Minibinder mutations against LptB

The target was the lipopolysaccharide export system ATP-binding protein LptB from Actinomycetota.

Target sequence: MSVLEIDHLTIRFGGITALNDVSLRAGEWEIVGIIGPNGAGKTTLFNCITGFYSPTAGRVRYRGTDITEMAVHRRTALGIGRTFQNVGLVKNASVAENLATAQHLQVSYDPWAGIAGGPSTFTEERRLSERSQLILDLLDLRHVSRERVADLPYGVLKKVEIAAVLATDPDLLLLDEPGSGMGPEEALALGDTLLELRKEFGLSIVMIDHHVPLVTRVSDYVYCLNFGEVLAEGKPDDVRRHPEVARAYLGIDPEPESEPEPLAESTLVLPRVGGER

Starting binder: MSEEELAEELLEAFENATESPQEVAEKIVEENGGKETFEEVMEKYQQMYQMYAIIAVAKKLGDPKLKEEAMEQLKELLASNETYKEYFEKLAKR

Computed backbone of the complex, before any changes:
């Protein structure tokens, strides 16, 4: 059974269709990659999953439950976690303080958590759990645990953003361009870390990135978006080698047929990037 | 209404939210005549929502320093554009 199901998702902003009939799946313990050029609809899709955007049509299901109209905080309480790019951290607090805060966010997001969470948990919950300490170790953040977030280099801050979401104990982790700003070796090391985090914490992961090598290295299945539609999907190597995917990243329109058939003999050629959907 | 009072009303509004962040951002863009793009407003709203979540946790943990630091970040976001303060004051009074 899929953990995440997106069925025929469409969203319009005024006269512009940002997603058009997008369907995709992510299975339990799968890493699903979503690639595509900038403006392809990747971030819009994540916003629809988290409830920041309300789709015009289609459904979002999580563990069999239709969450399409569910409020953002309720989706977070169900176990959907999304990395914040450089937001969602208290700048003047330390890394450790931010993770200690994050490890309780799922409880505090639930509108009923205040009723269930008694006063007996306050003092013990200010310290990092064994889980959060393991997260810091796996992301190689232990040495900066006492540093203020405001003082961190950008690359370190990106890893802290991942750590903070993991501290909330999500079941489905949405990663928004985690390899952005990294060199090739650094991105591959992050990929290896993501595989370890998935195994250690039993995660399902959906990752958007335009850095194709990272996504194809760690993903079990890949979707390529272009112009708000699924252009191709499949195993990483098949999608990476797909001619339409290459054209989408280079901005190349599909080639016209070199010798068009007579009109009576012409068959509809399947749409290509830049020529048809 | 002071910025601190507005921030506290915003926290309650987030807790009881009936509008999506998209709907809120569309109204803000309409009210400010497009001074900011929809994407810019959405980014700010997401940041405000994240601070609301942290403040709620800080209250639960009895951590007034963390609450104050997260509240200051929220106030900075609200002050970045007068349209936010005006819109959220209206929302808080519903």
């Amino acid at each position: 059974m899929s953990v995440l199901e997106i069925d025929h998702l469409t969203i319009r902003f005024g006269g512009i269709t940002a997603l058009n009939d997008v369907s995709l799946r992510a299975g339990e313990w799968e890493i699903v990659g979503i690639i595509g050029p900038n403006g392809a609809g990747k971030t819009t899709l994540f916003n629809c999953i988290t409830g920041f955007y309300s789709p015009t049509a289609g459904r979002v299901r999580y563990r069999g439950t239709d969450i399409t109209e569910m409020a953002v905080h309720r989706r977070t309480a169900l176990g959907i976690g999304r990395t914040f790019q450089n937001v969602g951290l208290v700048k003047n607090a330390s890394v450790a303080e931010n993770l200690a805060t994050a490890q309780h966010l799922q409880v505090s997001y639930d509108p009923w958590a205040g009723i269930a969470g008694g006063p007996s948990t306050f003092t013990e919950e200010r310290r990092l759990s064994e889980r959060s300490q393991l997260i810091l170790d796996l992301l190689d953040l232990r040495h900066v645990s006492r540093e203020r977030v405001a003082d961190l280099p950008y690359g370190v801050l990106k890893k802290v953003e991942i750590a903070a979401v993991l501290a909330t104990d999500p079941d489905l982790l949405l990663l928004d361009e985690p390899g952005s700003g990294m060199g090739p070796e650094e991105a591959l090391a992050l990929g290896d870390t993501l595989l370890e985090l998935r195994k250690e914490f039993g995660l399902s992961i959906v990752m958007i990135d335009h850095h194709v090598p990272l996504v194809t290295r760690v993903s079990d299945y890949v979707y390529c978006l272009n112009f708000g539609e699924v252009l191709a999907e499949g195993k990483p190597d098949d999608v990476r080698r797909h001619p339409e995917v290459a054209r989408a990243y280079l901005g190349i329109d599909p080639e016209p047929e070199s010798e068009p058939e007579p009109l009576a003999e012409s068959t509809l050629v399947l749409p290509r990037v830049g020529g048809e959907r | 209404m002071s910025e601190e009072e507005l921030a506290e009303e915003l926290l309650e509004a987030f807790e009881n939210a009936t509008e999506s962040p998209q709907e809120v951002a569309e109204k803000i863009v309409e009210e400010n005549g497009g001074k900011e793009t929809f994407e810019e407003v959405m980014e700010k709203y997401q940041q405000m929502y994240q601070m609301y979540a942290i403040i709620a946790v800080a209250k639960k943990l009895g951590d007034p320093k963390l609450k104050e630091e997260a509240m200051e970040q929220l106030k900075e976001l609200l002050a970045s554009n007068e349209t936010y303060k005006e819109y959220f004051e209206k929302l808080a009074k519903r």

All structures and binding outcomes described here were predicted by computation, and none was measured in an experiment.

Mutant 1. I54T+K60D was made on the starting design. Both positions lay in binder helix 3, where I54 rested against target V90 and T101, and K60 against target G114. Predicted affinity fell, and the starting design remained the current lead. T54 only grazed target G88, V90 and T101, and D60 scarcely reached target H104 and S108. A smaller, polar residue at 54 may have weakened nonpolar packing, but its effect could not be separated from the charge reversal.

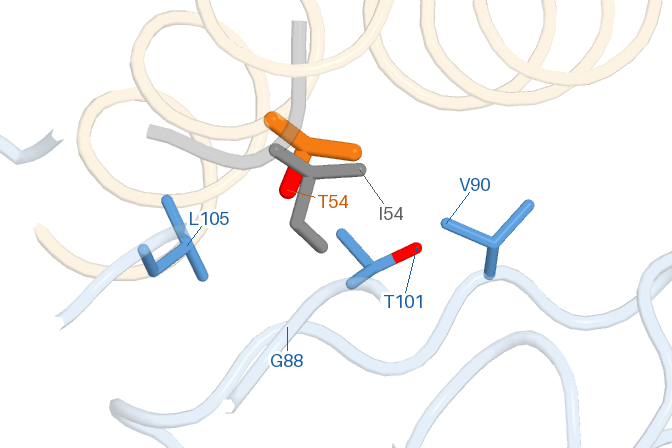
I54T beside target G88, V90, T101 and L105, with the old side chain gray, the new one orange and target residues blue. Dashes in these pictures mark polar contacts in a single prediction; the text follows the consensus of the predictions, so the two can differ.

Mutant 2. Y49Q replaced a helix 3 tyrosine that touched target F52, V72, H73 and Y109 and hydrogen-bonded to the H73 backbone. Predicted affinity was about the same, and the mutation was not kept. Q49 retained only a faint contact with target F52. The contacts did not explain why losing so much packing cost so little.

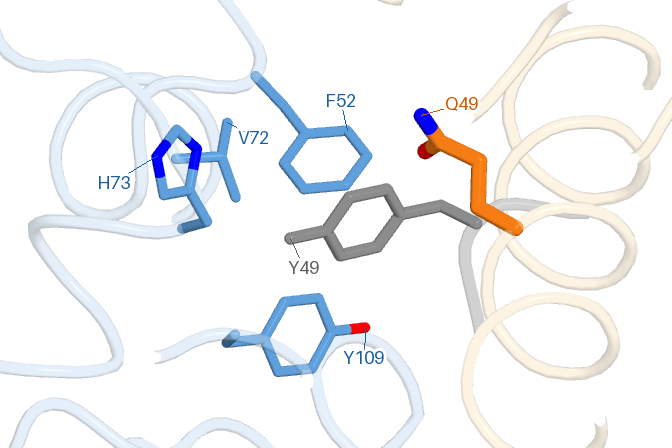
Y49Q with target F52, V72, H73 and Y109.

Mutant 3. A56M+L61Y changed helix 3 and the following loop. A56 had brushed target S108, while L61 lay against target H104 and E125 and made a backbone hydrogen bond to target R126. The mutant matched the current lead in silico and was set aside. M56 found no lasting partner, and Y61 kept only target H104, so the added bulk apparently brought no useful packing.

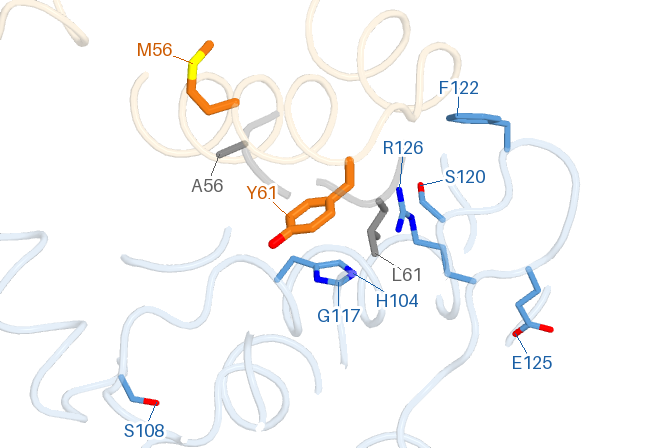
A56M+L61Y with target H104, S108, G117, S120, F122, E125 and R126.

Mutant 4. Q22E+K60E introduced two acidic residues. Q22, in helix 2, had touched target F13 and Y53 and hydrogen-bonded to the backbones of target F52 and S54; K60 had touched target G114. The modelled interface deteriorated, and the pair was dropped. E22 kept only target Y53 and S54, E60 met target I115, and binder Y49 lost much of its hold. Added negative charge may have been unfavorable at either position.

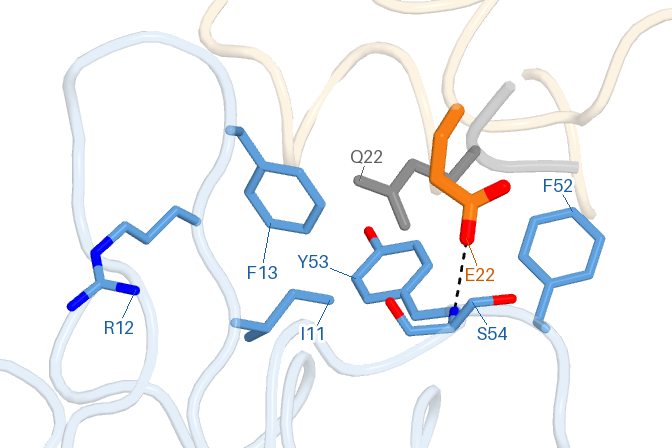
Q22E with target I11, R12, F13, F52, Y53 and S54.

Mutant 5. P21D+K60V altered the helix 2 proline lying on target F52 and the lysine next to target G114. It underperformed the current lead in silico. D21 hardly reached target F52, V60 touched target I115, and binder Y49 came away from target F52 and V72. A carboxylate probably suited the aromatic surface poorly, although removal of K60, shared with mutants 1 and 4, could also have mattered.

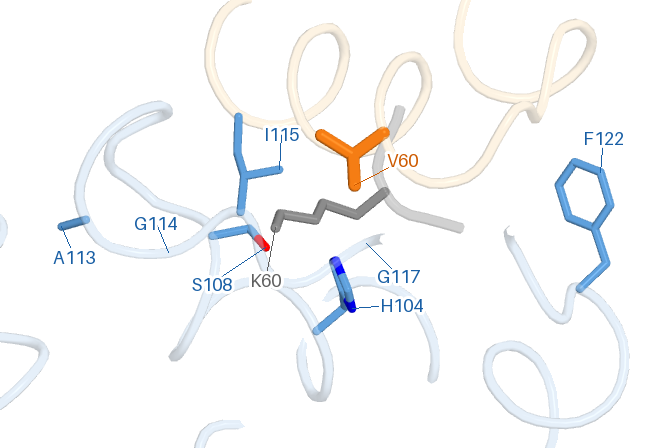
K60V with target H104, S108, A113, G114, I115, G117 and F122.

Mutant 6. Q50V replaced a helix 3 glutamine that contacted target F84, V87 and G88 and hydrogen-bonded to the G88 backbone. Predicted affinity held roughly steady, and Q50 stayed. The valine still touched target F84 and G88, suggesting that the lost hydrogen bond had offered little net benefit.

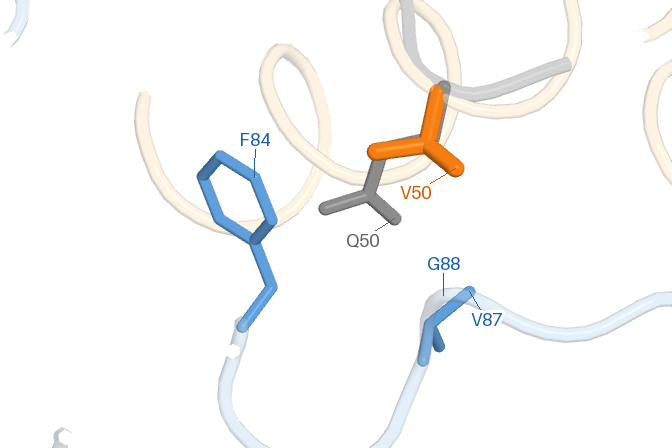
Q50V with target F84, V87 and G88.

Mutant 7. A58L enlarged a helix 3 alanine that had no consistent contact with the target. Predicted affinity rose, and this mutant became the current lead. L58 reached target T101, which binder L66 no longer touched. The longer nonpolar side chain probably filled space that alanine had left open.

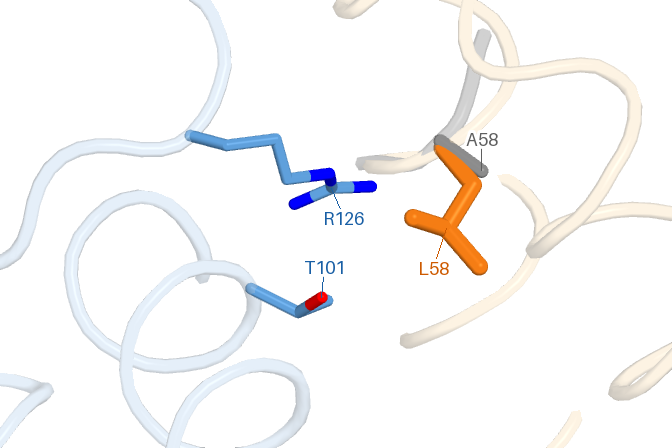
A58L with target T101 and R126.

Mutant 8. Q46M+A92L was built on the A58L design. Q46, in helix 3, had hydrogen-bonded to target N47 and touched target F52 and F84; A92, in helix 5, had no regular target partner. Predicted affinity was lower, and neither mutation was kept. M46 preserved the aromatic contacts without the hydrogen bond, L92 did not engage the target, and binder Y49 lost target Y109. This mutant alone could not show which mutation was responsible.

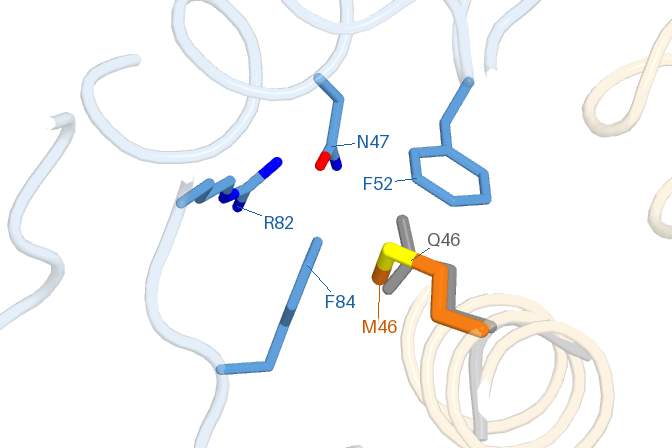
Q46M with target N47, F52, R82 and F84.

Mutant 9. Q22Y+V57Y introduced two tyrosines. In the current lead, Q22 hydrogen-bonded to the backbones of target F52 and S54, and V57, in helix 3, nestled among target T101, H104, L105 and S108. Predicted affinity fell sharply, and the pair was discarded. Y22 touched target F13 and Y53 but lost the S54 bond, while Y57 kept only target L105. A ring may have been too large for the valine's niche, though either mutation could have contributed.

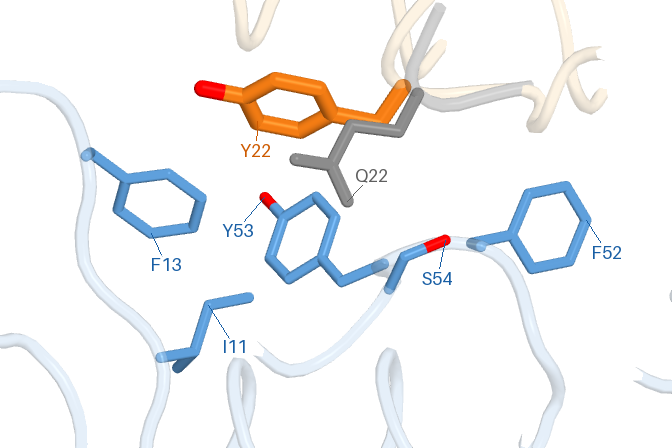
Q22Y with target I11, F13, F52, Y53 and S54.

Mutant 10. F38D+V57M changed two helix 3 residues: F38, which leaned on target F13 and Y53, and V57, in its niche between target T101, H104, L105 and S108. The combination was expected to reduce affinity greatly and was not carried forward. The binder could not be placed reliably, so new contacts were unknown. A charge against aromatic rings, crowding at 57, or both were plausible causes.

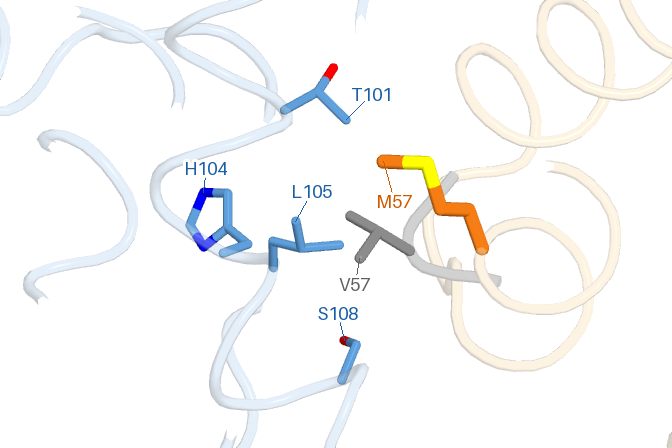
V57M laid onto the earlier design's pose, with target T101, H104, L105 and S108.

Mutant 11. P21M changed only the proline that touched target F52. Predicted affinity was lower than for the current lead, which stood. M21 still touched target F52; binder L61 gained a backbone hydrogen bond to target R126, and binder Y49 lost target Y109. These contacts gave no clear explanation. Together with mutant 5, the result suggested that proline's compact, rigid shape helped position the start of helix 2.

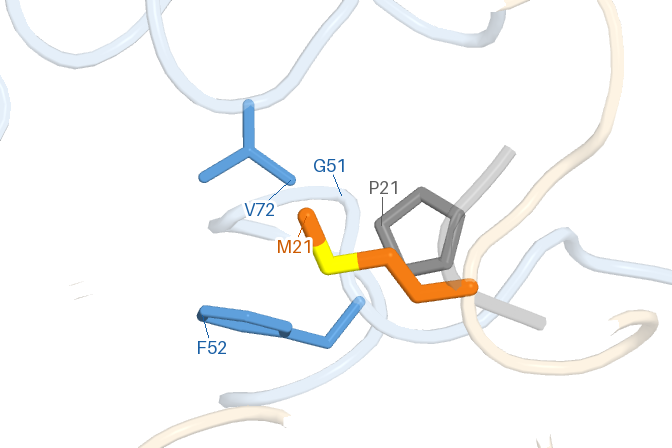
P21M with target G51, F52 and V72.

Mutant 12. Q46M, on its own, replaced the glutamine that contacted target N47, F52 and F84. Predicted affinity was essentially unchanged, and Q46 was retained. M46 touched only target F52, so the hydrogen bond to target N47 appeared dispensable. The decline in mutant 8 therefore probably came from A92L or from the combination.

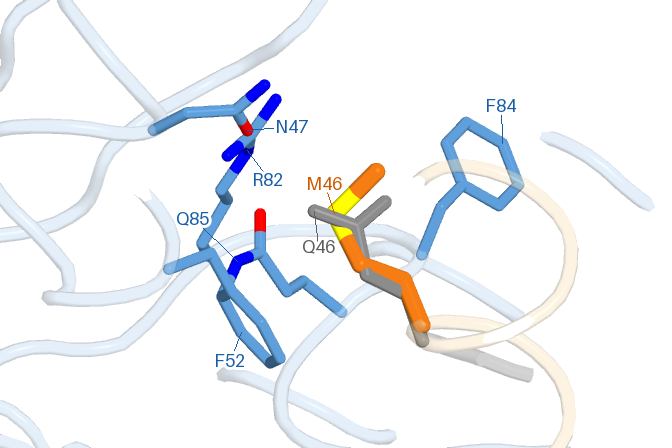
Q46M with target N47, F52, R82, F84 and Q85.

Mutant 13. A53L+E69L changed a helix 3 alanine touching target Y109 and a helix 4 glutamate hydrogen-bonded to target N92. The modelled interface improved, and both mutations joined A58L in the current lead. L53 reached target N86, L105 and Y109, while L69 lay against target N92 and A93. The binder shifted: its P21 met target V72, and its Q46 exchanged target N47 for Q85 and a bond to the F84 backbone. Broader nonpolar packing was the likely reason, but neither leucine was tested alone.

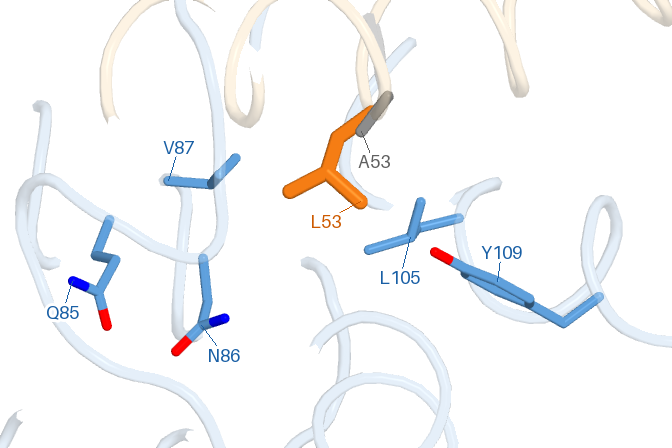
A53L with target Q85, N86, V87, L105 and Y109.

Mutant 14. F38L+P64E replaced the phenylalanine against target F13 and Y53 and a helix 4 proline with no persistent target contact. It performed about as well as the current lead in silico and was not adopted. L38 kept both aromatic partners as the binder shifted, and E64 did not engage the target. Leucine seemed to supply enough nonpolar surface at 38.

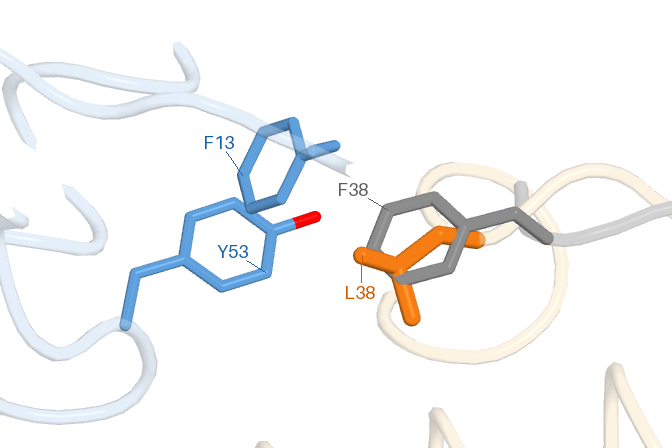
F38L with target F13 and Y53.

Mutant 15. F38L alone changed the same contact with target F13 and Y53. Predicted affinity hardly moved, and the current lead stood. L38 again touched both rings, and a similar shift brought binder A70 onto target V90 and took binder P21 off target V72. Position 38 apparently did not need an aromatic ring, and P64E had probably done little.

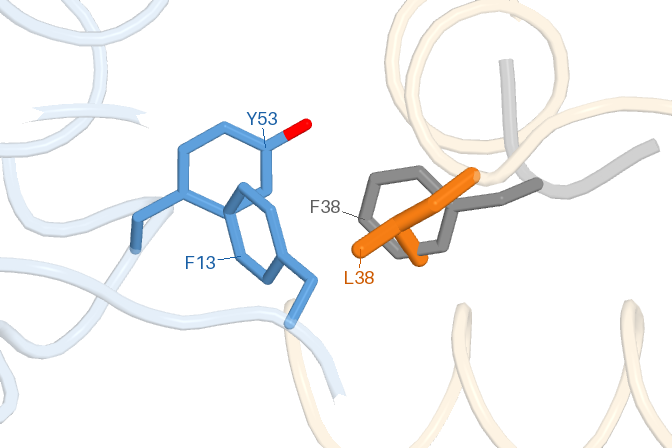
F38L beside target F13 and Y53.

The best design was A53L+A58L+E69L, with a confidently modelled interface and far higher predicted affinity than the start.

Final binder: MSEEELAEELLEAFENATESPQEVAEKIVEENGGKETFEEVMEKYQQMYQMYLIIAVLKKLGDPKLKELAMEQLKELLASNETYKEYFEKLAKR

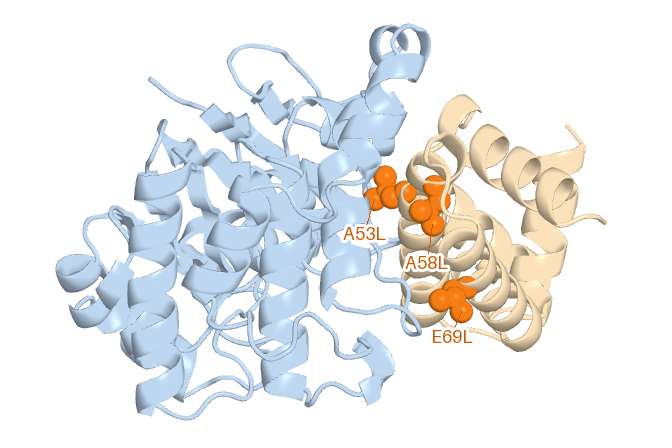
The whole final complex, with the target pale blue, the binder pale orange and the side chains of A53L, A58L and E69L as orange spheres.

The predictions favored nonpolar side chains sized to the target surface around T101, H104, L105 and Y109. On binder helix 3, that meant leucine at 58 and, alongside leucine at 69 facing target N92 and A93, leucine at 53. Binder I54 and V57 were best retained, although both were changed only in pairs. At the target's aromatic patch of F13, F52 and Y53, the models favored binder P21, Q22 and a hydrophobic residue at 38, either phenylalanine or leucine. Binder Q46, Y49 and Q50 lay in the interface, but each tolerated a substitution that removed its hydrogen bond.

The predictions argued against replacing binder P21. On the weaker evidence of paired mutations, they also disfavored larger residues at binder position 57, threonine at 54, aspartate at 38, glutamate or tyrosine at 22, leucine at 92 and removal of K60.